Student: The target is a 3-ketoacyl-ACP reductase from Acuticoccus, or possibly one domain of it, with this sequence: MRRTALITGGSSGIGAAIARRFGYDGIRVLVHYRGGEQAAAGVVSDIEAAGGEAFAVEANVADSRAAPDLFDLAEARFGSVDILVNCAGILQEAPLAEVSDEMFEMVLAVNLYGSFHTMREAARRMKQGGRIVNVSSSELSLNMPGYSSYNATKGAVEAITRVLAKELGPKGITVNAVAVAPGSAECDSHVDRRGGILWRGSNDRAYRHCYPADDIVGLVKFLASEKAGWIHGQILRAHEAVT

The starting minibinder is: MREFESNEEIREFYREQARLALEVEDPEEVRELLEEVLEVAAAQDGGRFGVEMEPQSLEALKEMARKFLEQVE

Computed backbone of the complex, before any changes:
């Protein structure tokens, strides 16, 4: 039976990599995006060229109407939403003393409210066997200067993950998070900290690396699979294997 | 990370790790066994990474191990 995935932030970064991989594997994909219509169309085109089914929808996930509308569209087109992957997010790096109210409101709106809205909708509508995978950040283990606001939003998503897993366990729905380097799937293409301030590790002798997208996509695919029902309420911190 | 030559080898690895996780009484050891299972399972789709789970009670880890064993049997 073909399953349907809703992937927020599915036009770029790790979200695009996940969307393509799910589509290549026969999962029907709703690619959510915000800005970047051509990138979203590219993801859909790649999936369709491989024989898969996908469509893209632009929405602002911070708007409380977006998640119900996305679920309605996915159900109308594909009959269900069986997998939710929350990849939509933004990074703003600034010392806390320099974070304006507008900067803080924006990162909250996308990273936290956006994830909250889709998870709340999934809790209301997703059926037994459903899978929710949230993308969190390895920055929560590093606590680097300038990341207080971003880390606050990802920490909140992790907290919701733990609680929602307990609430949805009786319905046979798993909820997990994967903590990865910010922008892992497109570290080279999403750098706005030029000159080696790339997500891939130039800021510290410890890892501030992007993993190649395929490495992390395998973990997300596994968590979304029927075989992963034993993993529930977990915050999985992915990192490069040192040995 | 182990290399496997067949799906049967992988399934036997899963069964052995699950049984061992149920016998071991050190929560850190149980967590490490489950992390290895997860890494092997995810690697079937081409991922190469380490995974850390959070520290958890022995009872919570054993519950995961029991669910996993049921699934691989």
């Amino acid at each position: 039976m073909r399953r349907t995935a809703l992937i927020t932030g599915g036009s770029s970064g790790i979200g695009a990599a996940i969307a393509r991989r799910f589509g290549y594997d026969g999962i029907r994909v709703l690619v959510h995006y915000r800005g970047g219509e051509q990138a979203a169309a590219g993801v859909v085109s790649d999936i369709e060229a491989a024989g898969g089914e996908a469509f893209a929808v632009e929405a602002n996930v911070a708007d409380s109407r977006a998640a119900p509308d996305l679920f309605d569209l996915a159900e109308a087109r594909f009959g269900s939403v069986d997998i939710l992957v929350n990849c939509a997010g933004i990074l703003q790096e600034a010392p806390l003393a320099e974070v304006s109210d507008e900067m803080f409101e924006m990162v909250l709106a996308v990273n936290l409210y956006g994830s909250f809205h889709t998870m709340r909708e999934a809790a209301r509508r997703m059926k037994q066997g459903g899978r929710i995978v949230n993308v969190s950040s390895s920055e929560l283990s590093l606590n680097m200067p300038g990341y207080s606001s971003y880390n606050a939003t990802k920490g909140a998503v992790e907290a919701i993950t733990r609680v929602l897993a307990k609430e949805l366990g009786p319905k046979g729905i798993t909820v997990n998070a994967v903590a990865v380097a910010p922008g892992s799937a497109e570290c080279d293409s999403h750098v706005d900290r030029r000159g080696g301030i790339l997500w891939r590790g130039s800021n510290d002798r410890a890892y501030r690396h992007c993993y190649p997208a395929d490495d992390i996509v395998g973990l997300v695919k596994f968590l979304a699979s029927e075989k992963a029902g034993w993993i529930h309420g977990q915050i999985l911190r992915a990192h490069e294997a040192v040995t | 990370m182990r290399e496997f030559e067949s799906n049967e080898e992988i399934r036997e690895f899963y069964r052995e790790q699950a049984r061992l996780a149920l016998e071991v009484e050190d929560p850190e050891e149980v967590r490490e066994l489950l992390e290895e299972v997860l890494e092997v399972a995810a690697a079937q789709d081409g991922g190469r990474f380490g995974v850390e789970m959070e520290p958890q009670s022995l009872e919570a880890l054993k519950e995961m191990a029991r669910k996993f064993l049921e699934q691989v049997e």

Tutor: Every structure and effect we discuss is a computed prediction, not a measurement.

Student: What does the first trial, D45E, do to the binder?

Tutor: It is predicted to be advantageous and becomes the reference. Asp45, in the binder's second helix, has a salt bridge to the target's Lys221 and a backbone hydrogen bond with Arg21. Glutamate keeps both, adds a salt bridge to Lys227, and packs against Gly218 and Phe222. Its extra carbon probably lets the charge reach both lysines, although binder Leu34 loses contact with the target's Trp230.

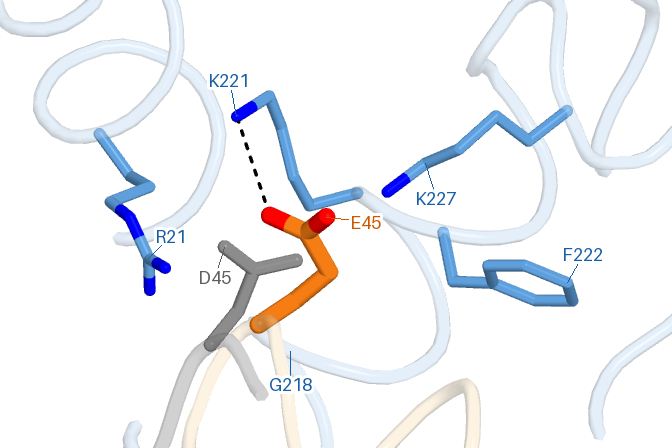
D45E beside target Arg21, Lys221, Phe222 and Lys227, with the old side chain gray, the new one orange and the target's residues blue. Here and below, any dashes link polar atoms that lie close in one sampled model; the discussion ignores those that don't recur across predictions.

Student: With Glu45 in place, what about A42V in the same helix?

Tutor: That ranks worse. Ala42 rests against the target's Leu219, and valine touches Phe222 as well. However, binder Glu45 loses its hydrogen bond with target Arg21, and binder Glu52 comes away from target His239. The branched side chain may be too bulky for this spot, so we keep alanine.

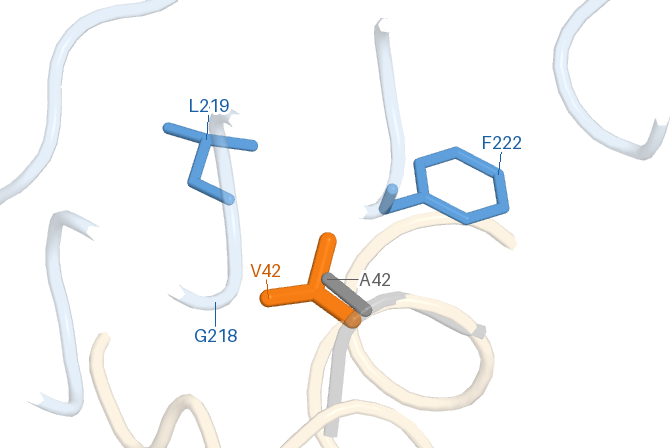
A42V with target Gly218, Leu219 and Phe222.

Student: And M64A, in the third helix?

Tutor: It is predicted to be harmful, so Met64 stays. Methionine packs against the target's Gln234, whereas alanine only grazes Trp230. Binder Leu34 and Met53 pick up contacts, but Glu45 ends up near the target's Asp25, a like charge. The long side chain probably fills space that alanine leaves empty.

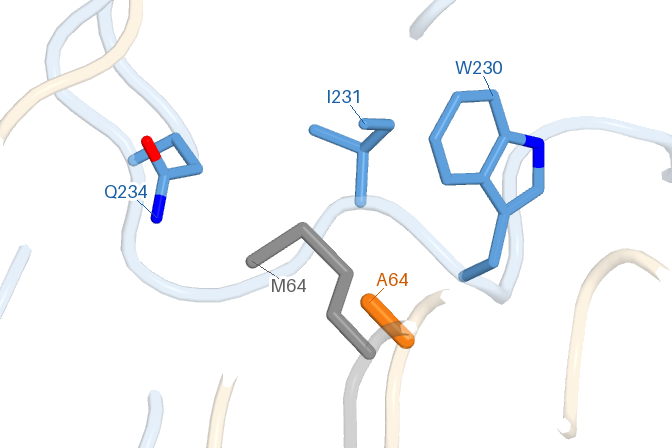
M64A with target Trp230, Ile231 and Gln234.

Student: How does E54W fare?

Tutor: It ranks far worse and is dropped. Glu54, in a binder loop, forms a salt bridge with the target's Arg162 and packs against Ile235. Tryptophan touches both and adds a hydrogen bond between its backbone and that of Ile235, but it cannot pair with the arginine's charge. The binder also loses the contact from Glu52 to target His239 and the hydrogen bond from Gln56 to target Gln234. Packing seems a poor substitute for the charge pair.

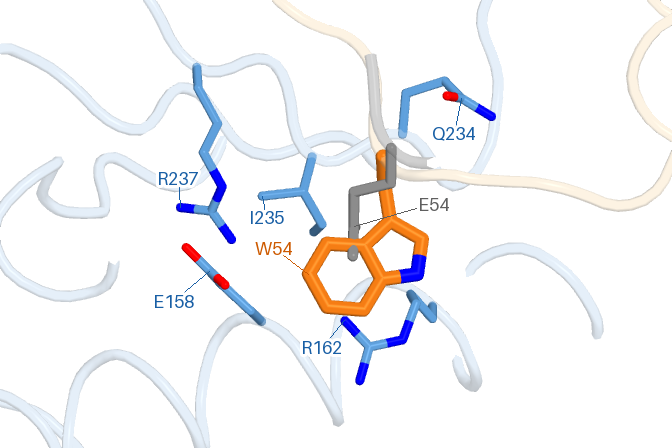
E54W with target Arg162, Gln234, Ile235 and Arg237.

Student: What happens next door with M53Q?

Tutor: The mutation is predicted to be severely damaging, and we keep methionine. Met53 only brushes the target's Gln234, Ile235 and Leu236, yet with glutamine the binder can no longer be placed reliably on the target. Such light contacts do not explain the effect. Perhaps a polar amide is unwelcome near Leu236, or it unsettles the binder's own fold.

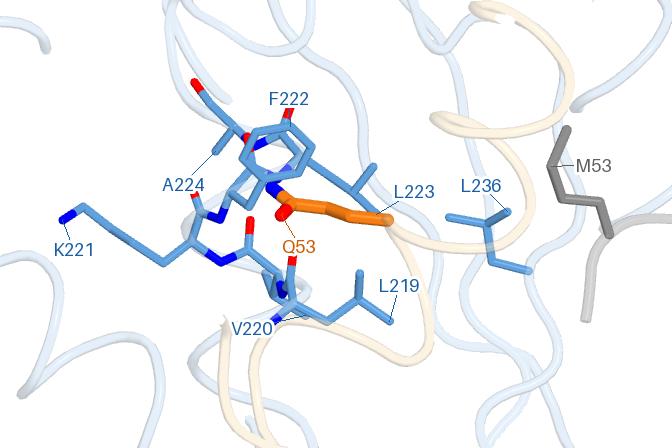
M53Q laid onto the earlier design's pose, with target Leu219, Phe222 and Leu236 among the residues drawn.

Student: Back in the second helix, what does L38I do?

Tutor: It ranks better, so the reference now carries D45E+L38I. Leu38 sits on a hydrophobic patch of the target, against Phe222, Ile231 and Leu236. Isoleucine keeps the last two and touches Trp230, while its contact with Phe222 appears borderline. Binder Glu45 gains a salt bridge to target Arg21, and binder Val51 moves from target Leu236 to Leu219. The new shape may let the whole helix settle more comfortably.

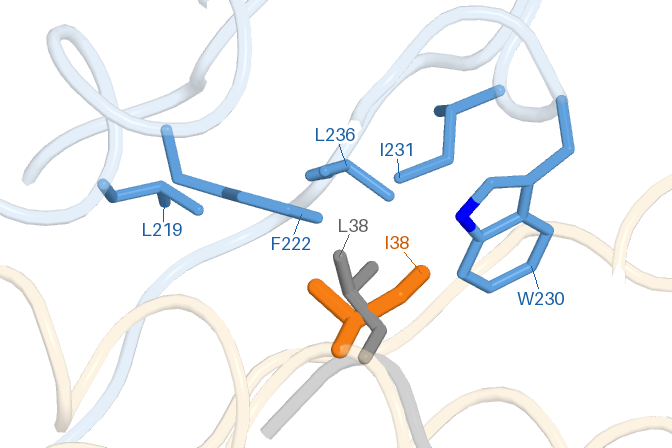
L38I with target Leu219, Phe222, Trp230, Ile231 and Leu236.

Student: What is the prediction for E54D?

Tutor: Strongly deleterious, so it is not carried forward. In this reference, Glu54 makes salt bridges to the target's Arg162 and Arg237 and packs against Ile235. Aspartate hardly reaches Arg162, and the binder shifts position. Its Ile38 leaves target Trp230 and Ile231, and its Ala42 leaves Leu219, while its Tyr14 and Gln17 come into contact instead. The charge is unchanged, which suggests that reach matters too.

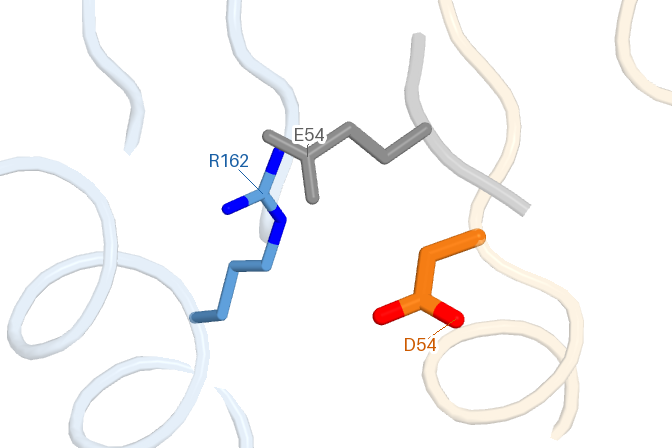
E54D near target Arg162, with the old binder laid onto the new pose.

Student: What about F49I, in the loop after the second helix?

Tutor: This one is predicted to be beneficial and joins the reference. Phe49 packs against the target's Asp215 and Leu219. Isoleucine keeps those and also meets Tyr211, Ile216, Ala238 and His239, although binder Glu52 loses its contact with His239. The smaller side chain may fit into a recess that the rigid ring cannot enter.

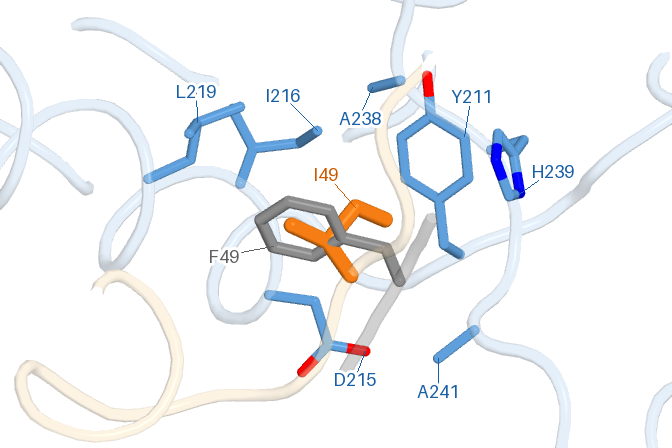
F49I with target Tyr211, Asp215, Ile216, Leu219, Ala238 and His239.

Student: Starting from D45E+L38I+F49I, how does V37A compare?

Tutor: It is predicted to be neutral, leaving the reference as it is. Valine and alanine both pack against the target's Trp230 from the second helix, so a single methyl group seems enough to meet the ring.

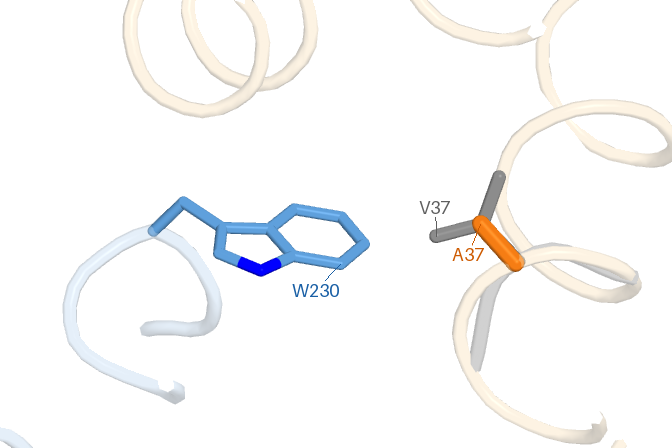
V37A beside target Trp230.

Student: And I38M?

Tutor: It ranks about the same, and Ile38 stays. Here isoleucine touches the target's Phe222, Trp230, Ile231 and Leu236, and methionine keeps all but Phe222. Since methionine is unbranched, branching near the backbone is unlikely to be the whole reason isoleucine ranks above leucine.

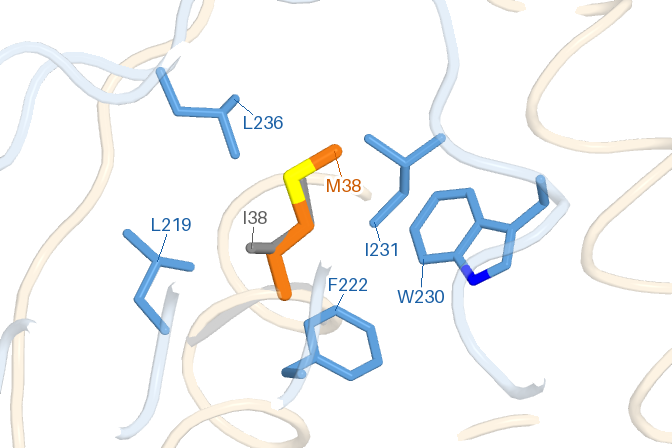
I38M with target Phe222, Trp230, Ile231 and Leu236.

Student: What does R48V do in the loop?

Tutor: It is predicted to be harmless, with no gain to carry forward. Arg48 has a backbone hydrogen bond with the target's Asp215 and another hydrogen bond to Thr243. Valine keeps only the first. The arginine side chain therefore seems to contribute little, even with an acidic residue nearby.

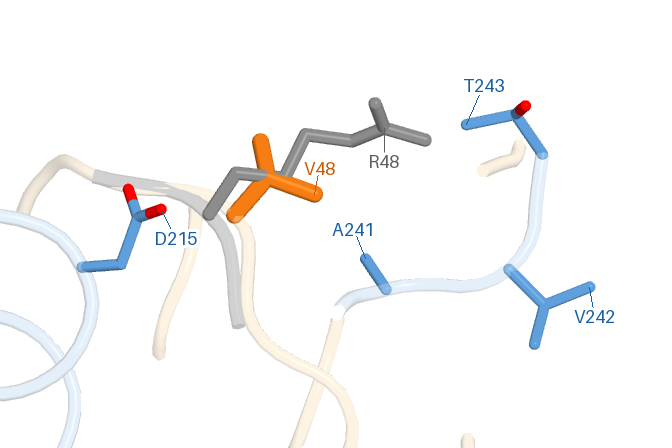
R48V with target Asp215, Ala241, Val242 and Thr243.

Student: How about M53F?

Tutor: Phenylalanine is predicted to be tolerated, but it does not displace the reference. Where methionine makes only glancing contact, the ring packs against the target's Gln234 and Leu236, and binder Glu52 regains its contact with target His239. Taken with the glutamine result, this suggests that position 53 needs hydrophobic character more than it needs extra contact.

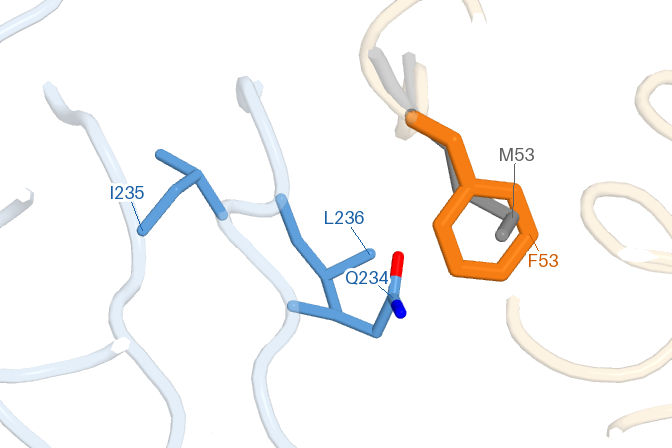
M53F with target Gln234, Ile235 and Leu236.

Student: What about G50Y, in the binder's strand?

Tutor: The ranking is essentially unchanged, so glycine stays. Gly50 forms a hydrogen bond from backbone to backbone with the target's His239, part of a pairing between binder and target strands. Tyrosine preserves it and packs against His239 and Ala241. Elsewhere, binder Val51 gains target Leu236 while binder Ile38 loses Phe222. There appears to be room for a ring, but no net reward.

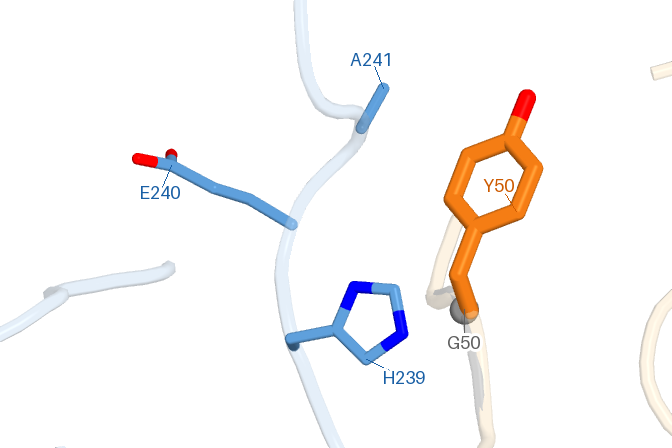
G50Y with target His239, Glu240 and Ala241.

Student: And E54N?

Tutor: It is predicted to be highly damaging and is discarded. Glutamate pairs with the target's Arg162 and lies against Ile235, but with asparagine no dependable binding arrangement emerges. Asparagine is both shorter and uncharged, so it gives up the two features that the other mutations here suggest are important.

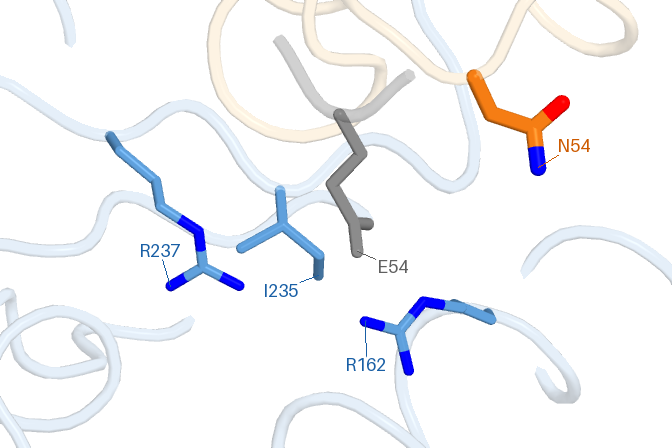
E54N laid onto the earlier design's pose, with target Arg162, Ile235 and Arg237.

Student: How does G50L come out?

Tutor: It ranks level with the reference, which we keep. Like tyrosine, leucine retains the backbone bond to the target's His239 and adds packing against His239 and Ala241. Binder Glu52 also gains a hydrogen bond to His239. The backbone pairing common to all three residues probably matters more than the side chain.

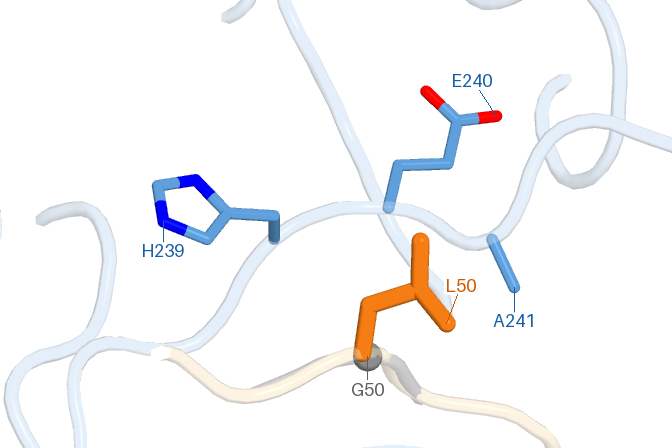
G50L with target His239, Glu240 and Ala241.

Student: What happens with I38V?

Tutor: It is predicted to be tolerated, with no reason to replace isoleucine. Valine still touches the target's Phe222 and Trp230 but falls short of Ile231 and Leu236. Binder Met53 now packs against Leu236, which may compensate, while binder Met64 loses its contact with Trp230. This patch seems to accept several hydrophobic shapes.

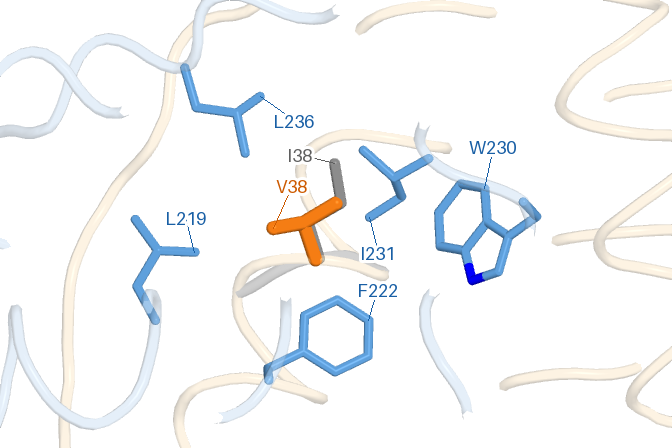
I38V with target Phe222, Trp230, Ile231 and Leu236.

Student: What does E54W do now that the reference has Ile38 and Ile49?

Tutor: It ranks worse again, though less severely, and Glu54 stays. Tryptophan makes the backbone hydrogen bond with the target's Ile235 and packs against Ile235 and Arg237, while binder Met53 gains contact with target Leu236. The salt bridge to Arg162 is still lost. The rest of this interface may cushion that loss without making up for it.

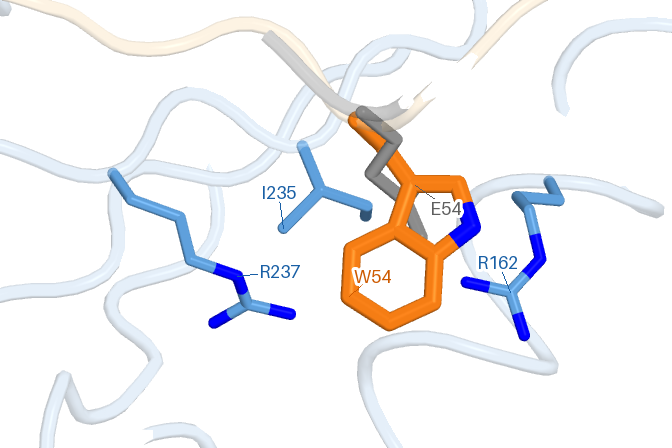
E54W with target Arg162, Ile235 and Arg237.

Student: And I49A?

Tutor: It is predicted to be neutral, so Ile49 remains. Alanine keeps only the contact with the target's Asp215, giving up Tyr211, Ile216, Leu219, Ala238 and His239. That changes how we read F49I. If those contacts can go at no clear cost, the gain may come more from removing an awkward phenylalanine than from isoleucine's packing.

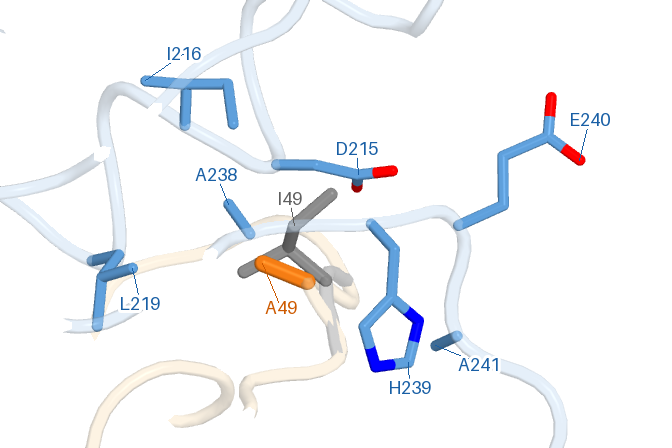
I49A with target Asp215, Ile216, Leu219, Ala238 and His239.

Student: Which design is best overall?

Tutor: The one carrying D45E+L38I+F49I. It ranks far better than the start, and its interface is predicted with confidence. Its sequence is: MREFESNEEIREFYREQARLALEVEDPEEVRELLEEVIEVAAAQEGGRIGVEMEPQSLEALKEMARKFLEQVE

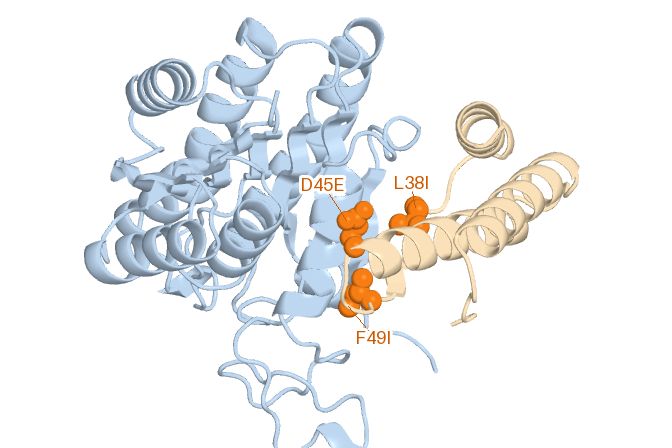
The final complex, with the target pale blue, the binder pale orange and the side chains that differ from the start as orange spheres.

Student: So what does this target want from a binder?

Tutor: The predictions favor glutamate at two binder positions. Glu54 pairs with the target's Arg162, and every replacement tried, whether shorter or uncharged, ranks worse. Glu45 reaches the target's Lys221 and Lys227 and does better than aspartate.

They also favor hydrophobic cover for the target's Phe222, Trp230, Ile231 and Leu236. Binder position 38 supplies it with isoleucine, and methionine or valine does about as well. Binder Val37, Met64, Lys67 and Phe68 surround Trp230. Position 37 can shrink to alanine, but position 64 does better with methionine, and position 53 prefers a hydrophobic residue such as methionine or phenylalanine.

In the modelled complex, the backbones of binder positions 50 and 52 pair with the target's His239 and Arg237. Side chains at 48 and 50 seem fairly free to vary, and position 49 suits isoleucine or alanine. The predictions argue against phenylalanine at 49, valine at 42, glutamine at 53 and alanine at 64, and against giving up either the charge or the length of Glu54.